# A helical minibinder against a DUF4388 protein

The starting design was a 64-residue helical minibinder set against a DUF4388 domain-containing protein from Calidithermus, or possibly one domain of it. Nothing here was measured: structures and binding effects alike were computational predictions.

Target sequence: MVISGNLKESPFQTLIGHFQDRTGVLELWNMPGLKDCKLWVKRGHLRCIEIGKEYIADPLKARDILLGIIAAREGAFELTYKEFKTPCDPALHWPLERVVTSLSLIEEDITLRTIEMPPPNVTYLISGDEGLLDLNNSFFWKRARPMLQHGATAEQIAKALGISLKLSCYYLARLEWLGAVKPAADVIEIEF

Starting design: MIEEILEFAESIAKSEDSDVLEVFREGAKKIAKKGSKELGIPEKDILRFLYFKAAELIWSYHMN

Predicted complex (target, then binder):
Amino acid sequence: MVISGNLKESPFQTLIGHFQDRTGVLELWNMPGLKDCKLWVKRGHLRCIEIGKEYIADPLKARDILLGIIAAREGAFELTYKEFKTPCDPALHWPLERVVTSLSLIEEDITLRTIEMPPPNVTYLISGDEGLLDLNNSFFWKRARPMLQHGATAEQIAKALGISLKLSCYYLARLEWLGAVKPAADVIEIEF
Amino acid sequence: MIEEILEFAESIAKSEDSDVLEVFREGAKKIAKKGSKELGIPEKDILRFLYFKAAELIWSYHMN
């Protein structure tokens, strides 16, 4: 069975509700500023993202792609219910509706400016105990921590990790809110 | 009041309702306003905490 439409009439968050526990492929295209993609979903769980000829199951890149789709207000979609052999190895195993709900909260937080985003070119340093970190930051923190040890900007981290500047800025802002990092200028200020 | 803030975030994370985001938007405004008045903490800081905590708990409960 095939269901098709557009994101203007059926926003992505609403569209995901049609999956429930079903298995199929959601193809998305013509989203301004975004690459066309396919979401491979088995029993309501995201297994893999396909962009062009590349299959993506990296947790951080997958979050970044989904966040972009959640922010989209235009585009076309086609949902095909079918069985498939999961293209990614290893694959994700994310309850799609729950992931999208969590990421939708993040997108609203960014849009409503409830969190103040760091400038992309300001150097941050580790300044606190990682014991306060949550699972939402764990993928970013594990990869960014070596850079932040010596000082890094959101822009440098985004490039190194292959994620959007928006997501890099968001994770840095969250780490700063939790007390794990702060601007290097604030550290230097203490010396005098 | 702190327990009420945490209970709200937890209820959002446990909810399987399709309108959970709308419930969050309306409830978070009320909780942040009430909490600000009772705790003397800026409303926006409580709202920021609710966004962080709800998103964290959803992930914790549903993504091992």

The binder's helices 2 and 3 lay along a target helix bearing R98, S102, L105 and E108. At one end, binder W59, H62 and M63 gathered around target W94, P95, R98 and V99. At the other, binder R48 and F52 reached target W177 and its surroundings.

## The binder's C-terminal end

The first mutant carried H62Y, near the end of helix 3, where the histidine had rested against target R98. The binder ended up with better predicted binding. Tyrosine kept R98 and added target P95, probably because a larger ring covers more of the arginine's flat group and the adjacent proline. This mutant became the running best.

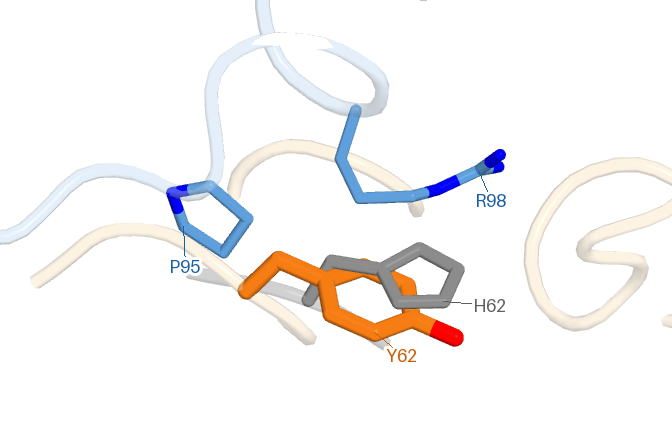
H62Y beside target P95 and R98, with the old side chain gray, the new one orange and target residues blue. Dashes in these pictures mark polar contacts in a single prediction; the text counts only contacts that most of the models share.

Next door, M63I replaced a methionine touching target W94, R98 and V99. The binder was predicted to bind as before. Isoleucine met target W94, P95 and V99, so this largely nonpolar patch seemed to accept either side chain. The running best stayed unchanged.

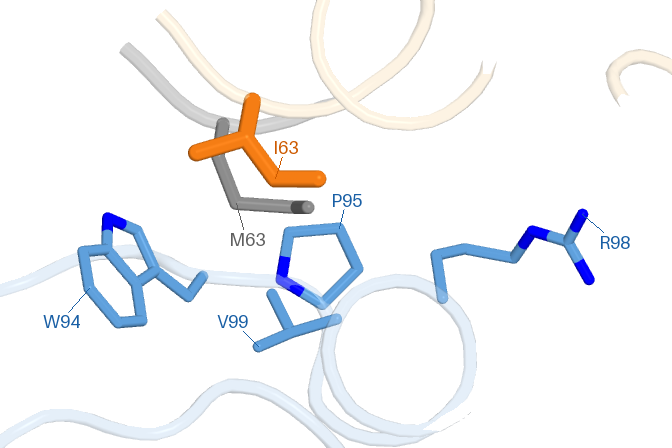
M63I with target W94, P95, R98 and V99.

M63I then returned with D17P, at the start of helix 2, and I46V in helix 3. Unlike the methionine, neither D17 nor I46 had made steady contact with the target. The combination was favorable for predicted binding. Proline lay against target E97 and R98, I63 covered the methionine's patch plus P95, and V46 made no lasting contact. Proline suits a helix start and is a plausible contributor, though it was never tested alone. All three mutations joined the running best.

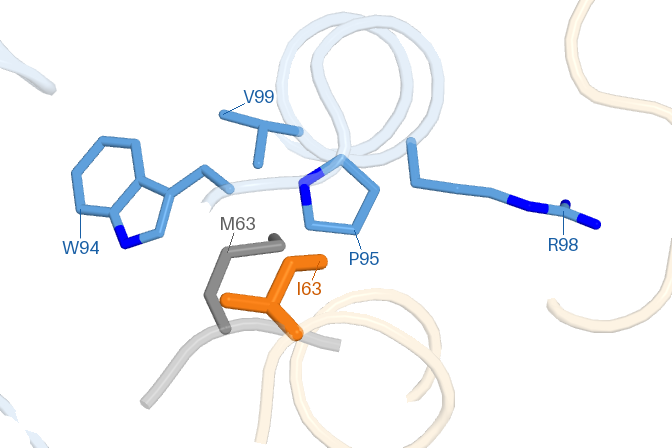
M63I, in the triple mutant, with target W94, P95, R98 and V99.

## Both ends of helix 3

A13Q, F49E and W59A came together. A13, in helix 1, had grazed target R98, while in helix 3 F49 had leaned on target W177 and W59 on target R63, W94, V99 and F139. The binder ended up far worse in predicted binding, and the mutant was dropped. It could not be placed reliably on the target. Removing aromatic rings from both ends of the interface is a likely cause, but the mutations cannot be separated.

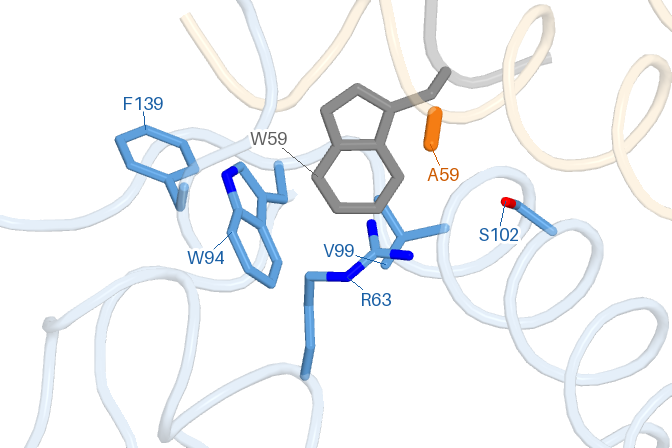
W59A with target R63, W94, V99, S102 and F139.

Another mutant combined L47Q, A54L and I63W, all in helix 3. L47 had lacked a steady partner, A54 had just reached target L105, and I63 had occupied the patch around target V99. The binder was now expected to bind far less readily, and the set was discarded. Again the binding position was uncertain. Larger side chains at 54 and 63 may have crowded the interface, or glutamine may have weakened the binder's own core.

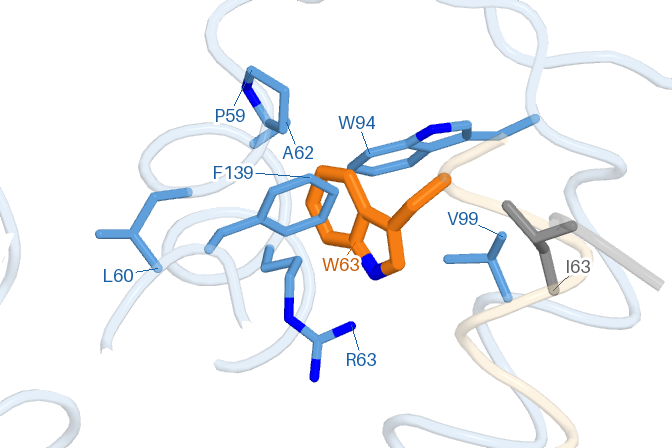
I63W, laid onto the earlier design's pose, with target P59, L60, A62, R63, W94, V99 and F139.

A13D and K44D introduced acids where A13 had brushed target R98 and K44, early in helix 3, had formed a salt bridge with target E116. The pair was strongly unfavorable for predicted binding and was not kept. No dependable pose emerged. Reversing the charge opposite E116 could turn attraction into repulsion, although aspartate might also have unsettled helix 1.

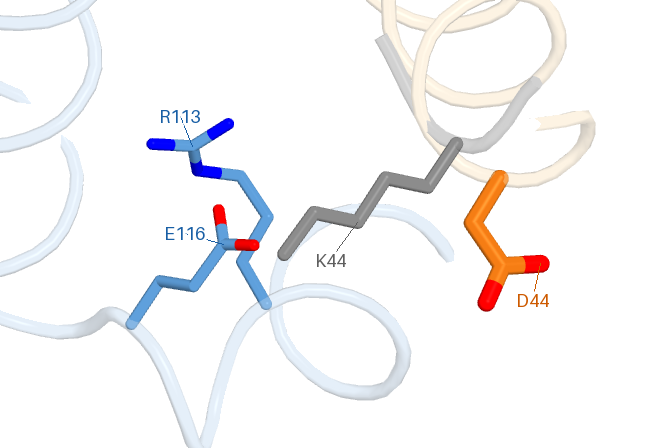
K44D with target R113 and E116.

P17W, W59M and I63Y altered the proline against target E97 and R98 and both residues around target W94 and V99. Predicted binding ended up far worse, leaving the running best in place. W17 found no steady partner, M59 lost target W94 and F139, and Y63 picked those up but left P95, R98 and V99. Moving the aromatic ring from 59 to 63 apparently did not reproduce the fit, though losing the proline may also have mattered.

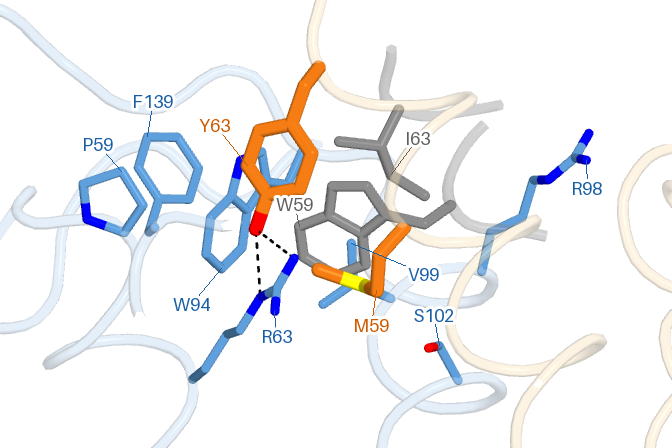
W59M and I63Y with target P59, R63, W94, R98, V99, S102 and F139.

## The target's T114 loop and the R98 helix

R48H was paired with Y62F. Binder R48 had touched target R113, I115 and W177, bringing its positive charge close to that of R113, while Y62 had lain on target R98. The binder was now predicted to bind more readily. H48 hydrogen-bonded to target D109 and T114 and nestled among I115, Y170, R174 and W177. F62 kept R98, suggesting that the tyrosine hydroxyl was dispensable. A compact, mostly neutral ring at 48 plausibly fitted better and relieved repulsion, though neither mutation was isolated. Both entered the running best.

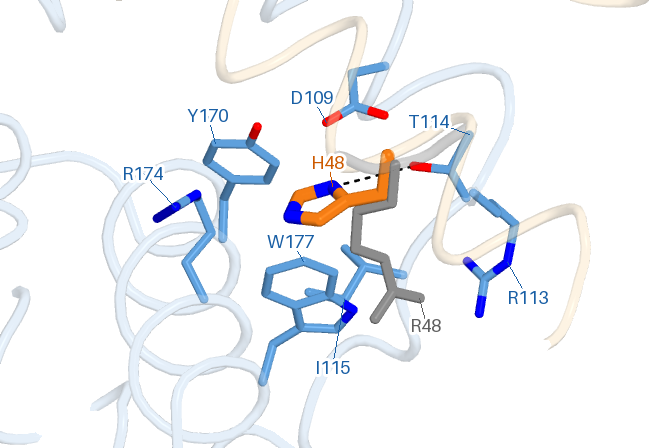
R48H with target D109, R113, T114, I115, Y170, R174 and W177.

In helix 2, P17S and F24L replaced residues resting on target E97 and R98, and on target L105, respectively. Together they were strongly unfavorable for predicted binding and were set aside. Serine held no contact and leucine only skimmed L105. Binder V20 also lost L105, and binder Y51 lost its hydrogen bond to target E108. The smaller side chains probably loosened helix 2's hold on the target.

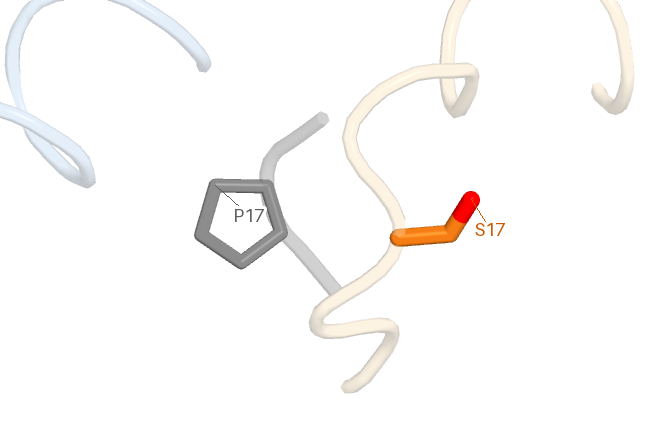
P17S, with the old binder laid onto the new pose and no target residue close enough to be drawn.

I58M changed a helix 3 residue lying against target R98 and S102. The binder ended up with worse predicted binding, so isoleucine stayed. Methionine kept both partners and added target T101, while binder V20 lost target L105. The local contacts do not explain the decline, but a longer, more flexible chain may have fitted less snugly.

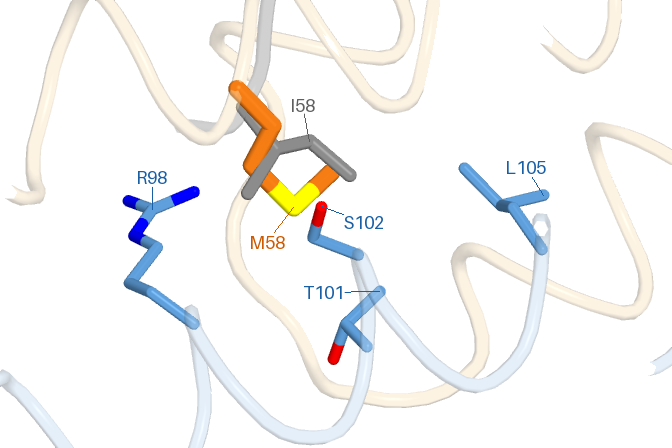
I58M with target R98, T101, S102 and L105.

I58Q put a polar side chain in that same spot by target R98 and S102. The binder was now expected to bind far less readily, and this too was dropped. Glutamine hydrogen-bonded to R98 and still touched S102, but that bond probably could not repay the cost of burying an amide. Both substitutions suggested a preference for a compact, branched hydrophobe.

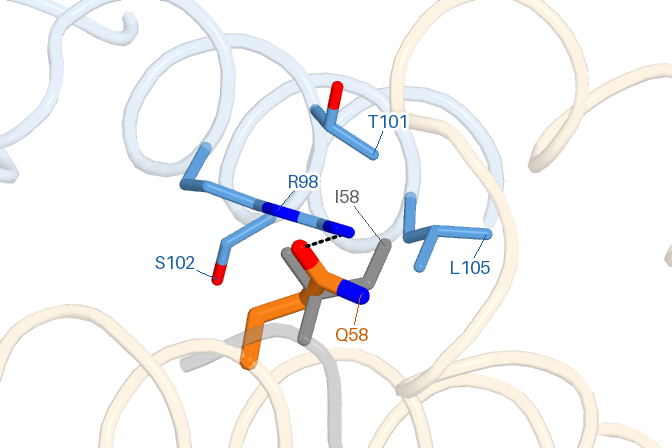
I58Q with target R98, T101, S102 and L105.

H48R, which undid the histidine bonded to target D109 and T114, came with A54V, at the alanine just within reach of target L105. The pair was unfavorable for predicted binding and was not retained. Arginine kept only target W177. Valine pressed against L105, while binder A55 lost its packing with target S102. The result agreed with histidine suiting 48, although valine may have nudged the helices apart.

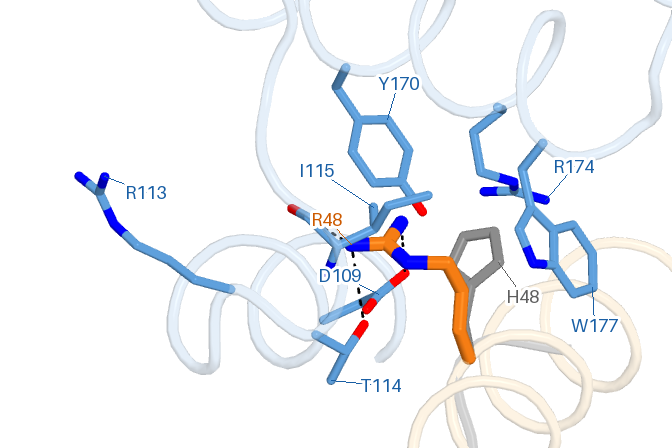
H48R with target D109, R113, T114, I115, Y170, R174 and W177.

A55I, F62L and I63A followed. A55 had sat against target S102, L105 and I106, with a backbone hydrogen bond to S102, while F62 had covered target R98 and I63 the patch around target V99. Predicted binding ended up far worse, and the running best stood. I55 lost S102 and reached target N136, L62 touched target P95, R98 and V99, and A63 lost contact. Crowding at 55 and a gap at 63 are both plausible causes.

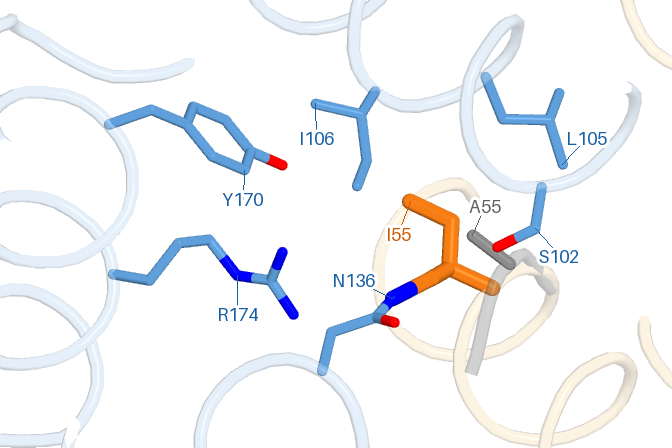
A55I with target S102, L105, I106, N136, Y170 and R174.

## Around the target's D134 and N136

V20H was combined with E56D. V20, in helix 2, had touched target T101 and L105. E56, in helix 3, had hydrogen-bonded to target N136 while lying near the like-charged D134. The binder was now predicted to bind far less readily, and the pair was discarded. Histidine kept only T101, and aspartate exchanged N136 for a salt bridge with target R174. A polar ring may have suited the L105 surface poorly, though aspartate, a weak helix former, could share responsibility.

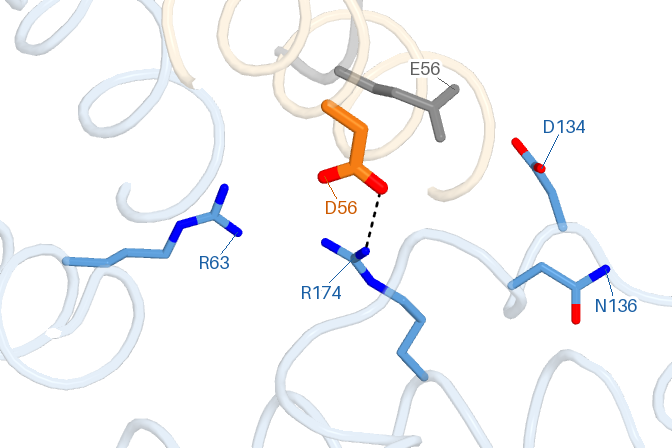
E56D with target R63, D134, N136 and R174.

E56V, on its own, removed the acid lying by target D134 and N136. It was about neutral for predicted binding and was not adopted. Valine made no steady contact, so losing the hydrogen bond may have been offset by losing the repulsion.

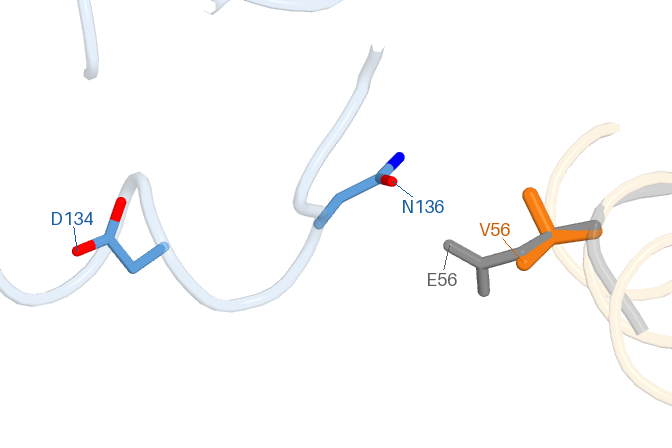
E56V with target D134 and N136.

E56A trimmed that same glutamate, the partner of target N136, to a methyl group. Predicted binding ended up about as before, and E56 stayed. Alanine also made no lasting contact, reinforcing the inference that the glutamate contributed little overall.

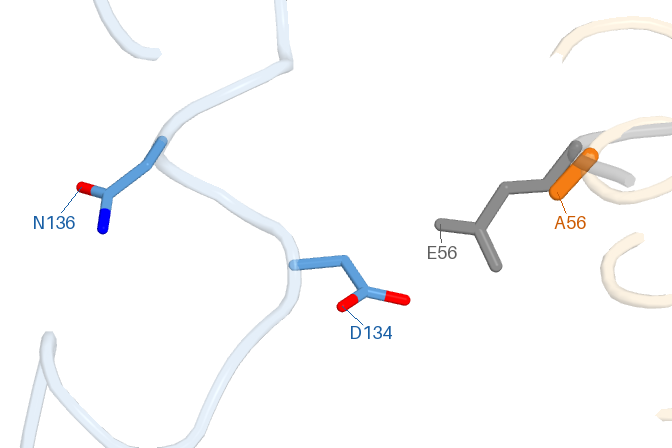
E56A with target D134 and N136.

## The whole interface

The best design overall was the one reached with R48H and Y62F. Relative to the start it carried D17P, I46V, R48H, H62F and M63I. Its predicted binding was far better, and its interface was modelled with confidence.

Final design: MIEEILEFAESIAKSEPSDVLEVFREGAKKIAKKGSKELGIPEKDVLHFLYFKAAELIWSYFIN

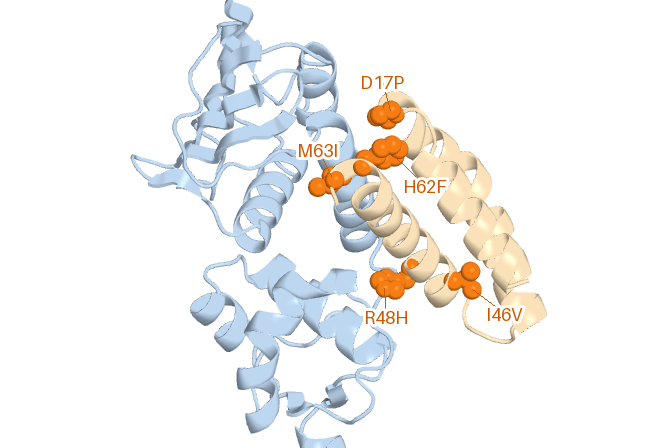
The final complex, with the target pale blue, the binder pale orange and side chains that differ from the start as orange spheres.

The predictions favored an aromatic ring at binder 62 over target R98, and isoleucine at binder 58 beside target R98 and S102. Methionine and isoleucine served equally at binder 63, while binder 56 tolerated valine or alanine.

With less certainty, because these positions changed only in combinations, they favored histidine at binder 48 among target D109, T114 and W177, tryptophan at 59 by target W94 and V99, and proline at 17. They also favored keeping nonpolar V20 and F24 on target L105, F49 on target W177, and alanines at 54 and 55 where the helices approach closely. Binder Y51 and F52 made broad contacts but were never varied.

The models argued against flexible or polar replacements at binder 58 and, more tentatively, against an acid at 44, bulk at 54 or 55, and either alanine or a large ring at 63. Throughout, they appeared to favor close fit, and a new hydrogen bond or salt bridge did not guarantee better predicted binding.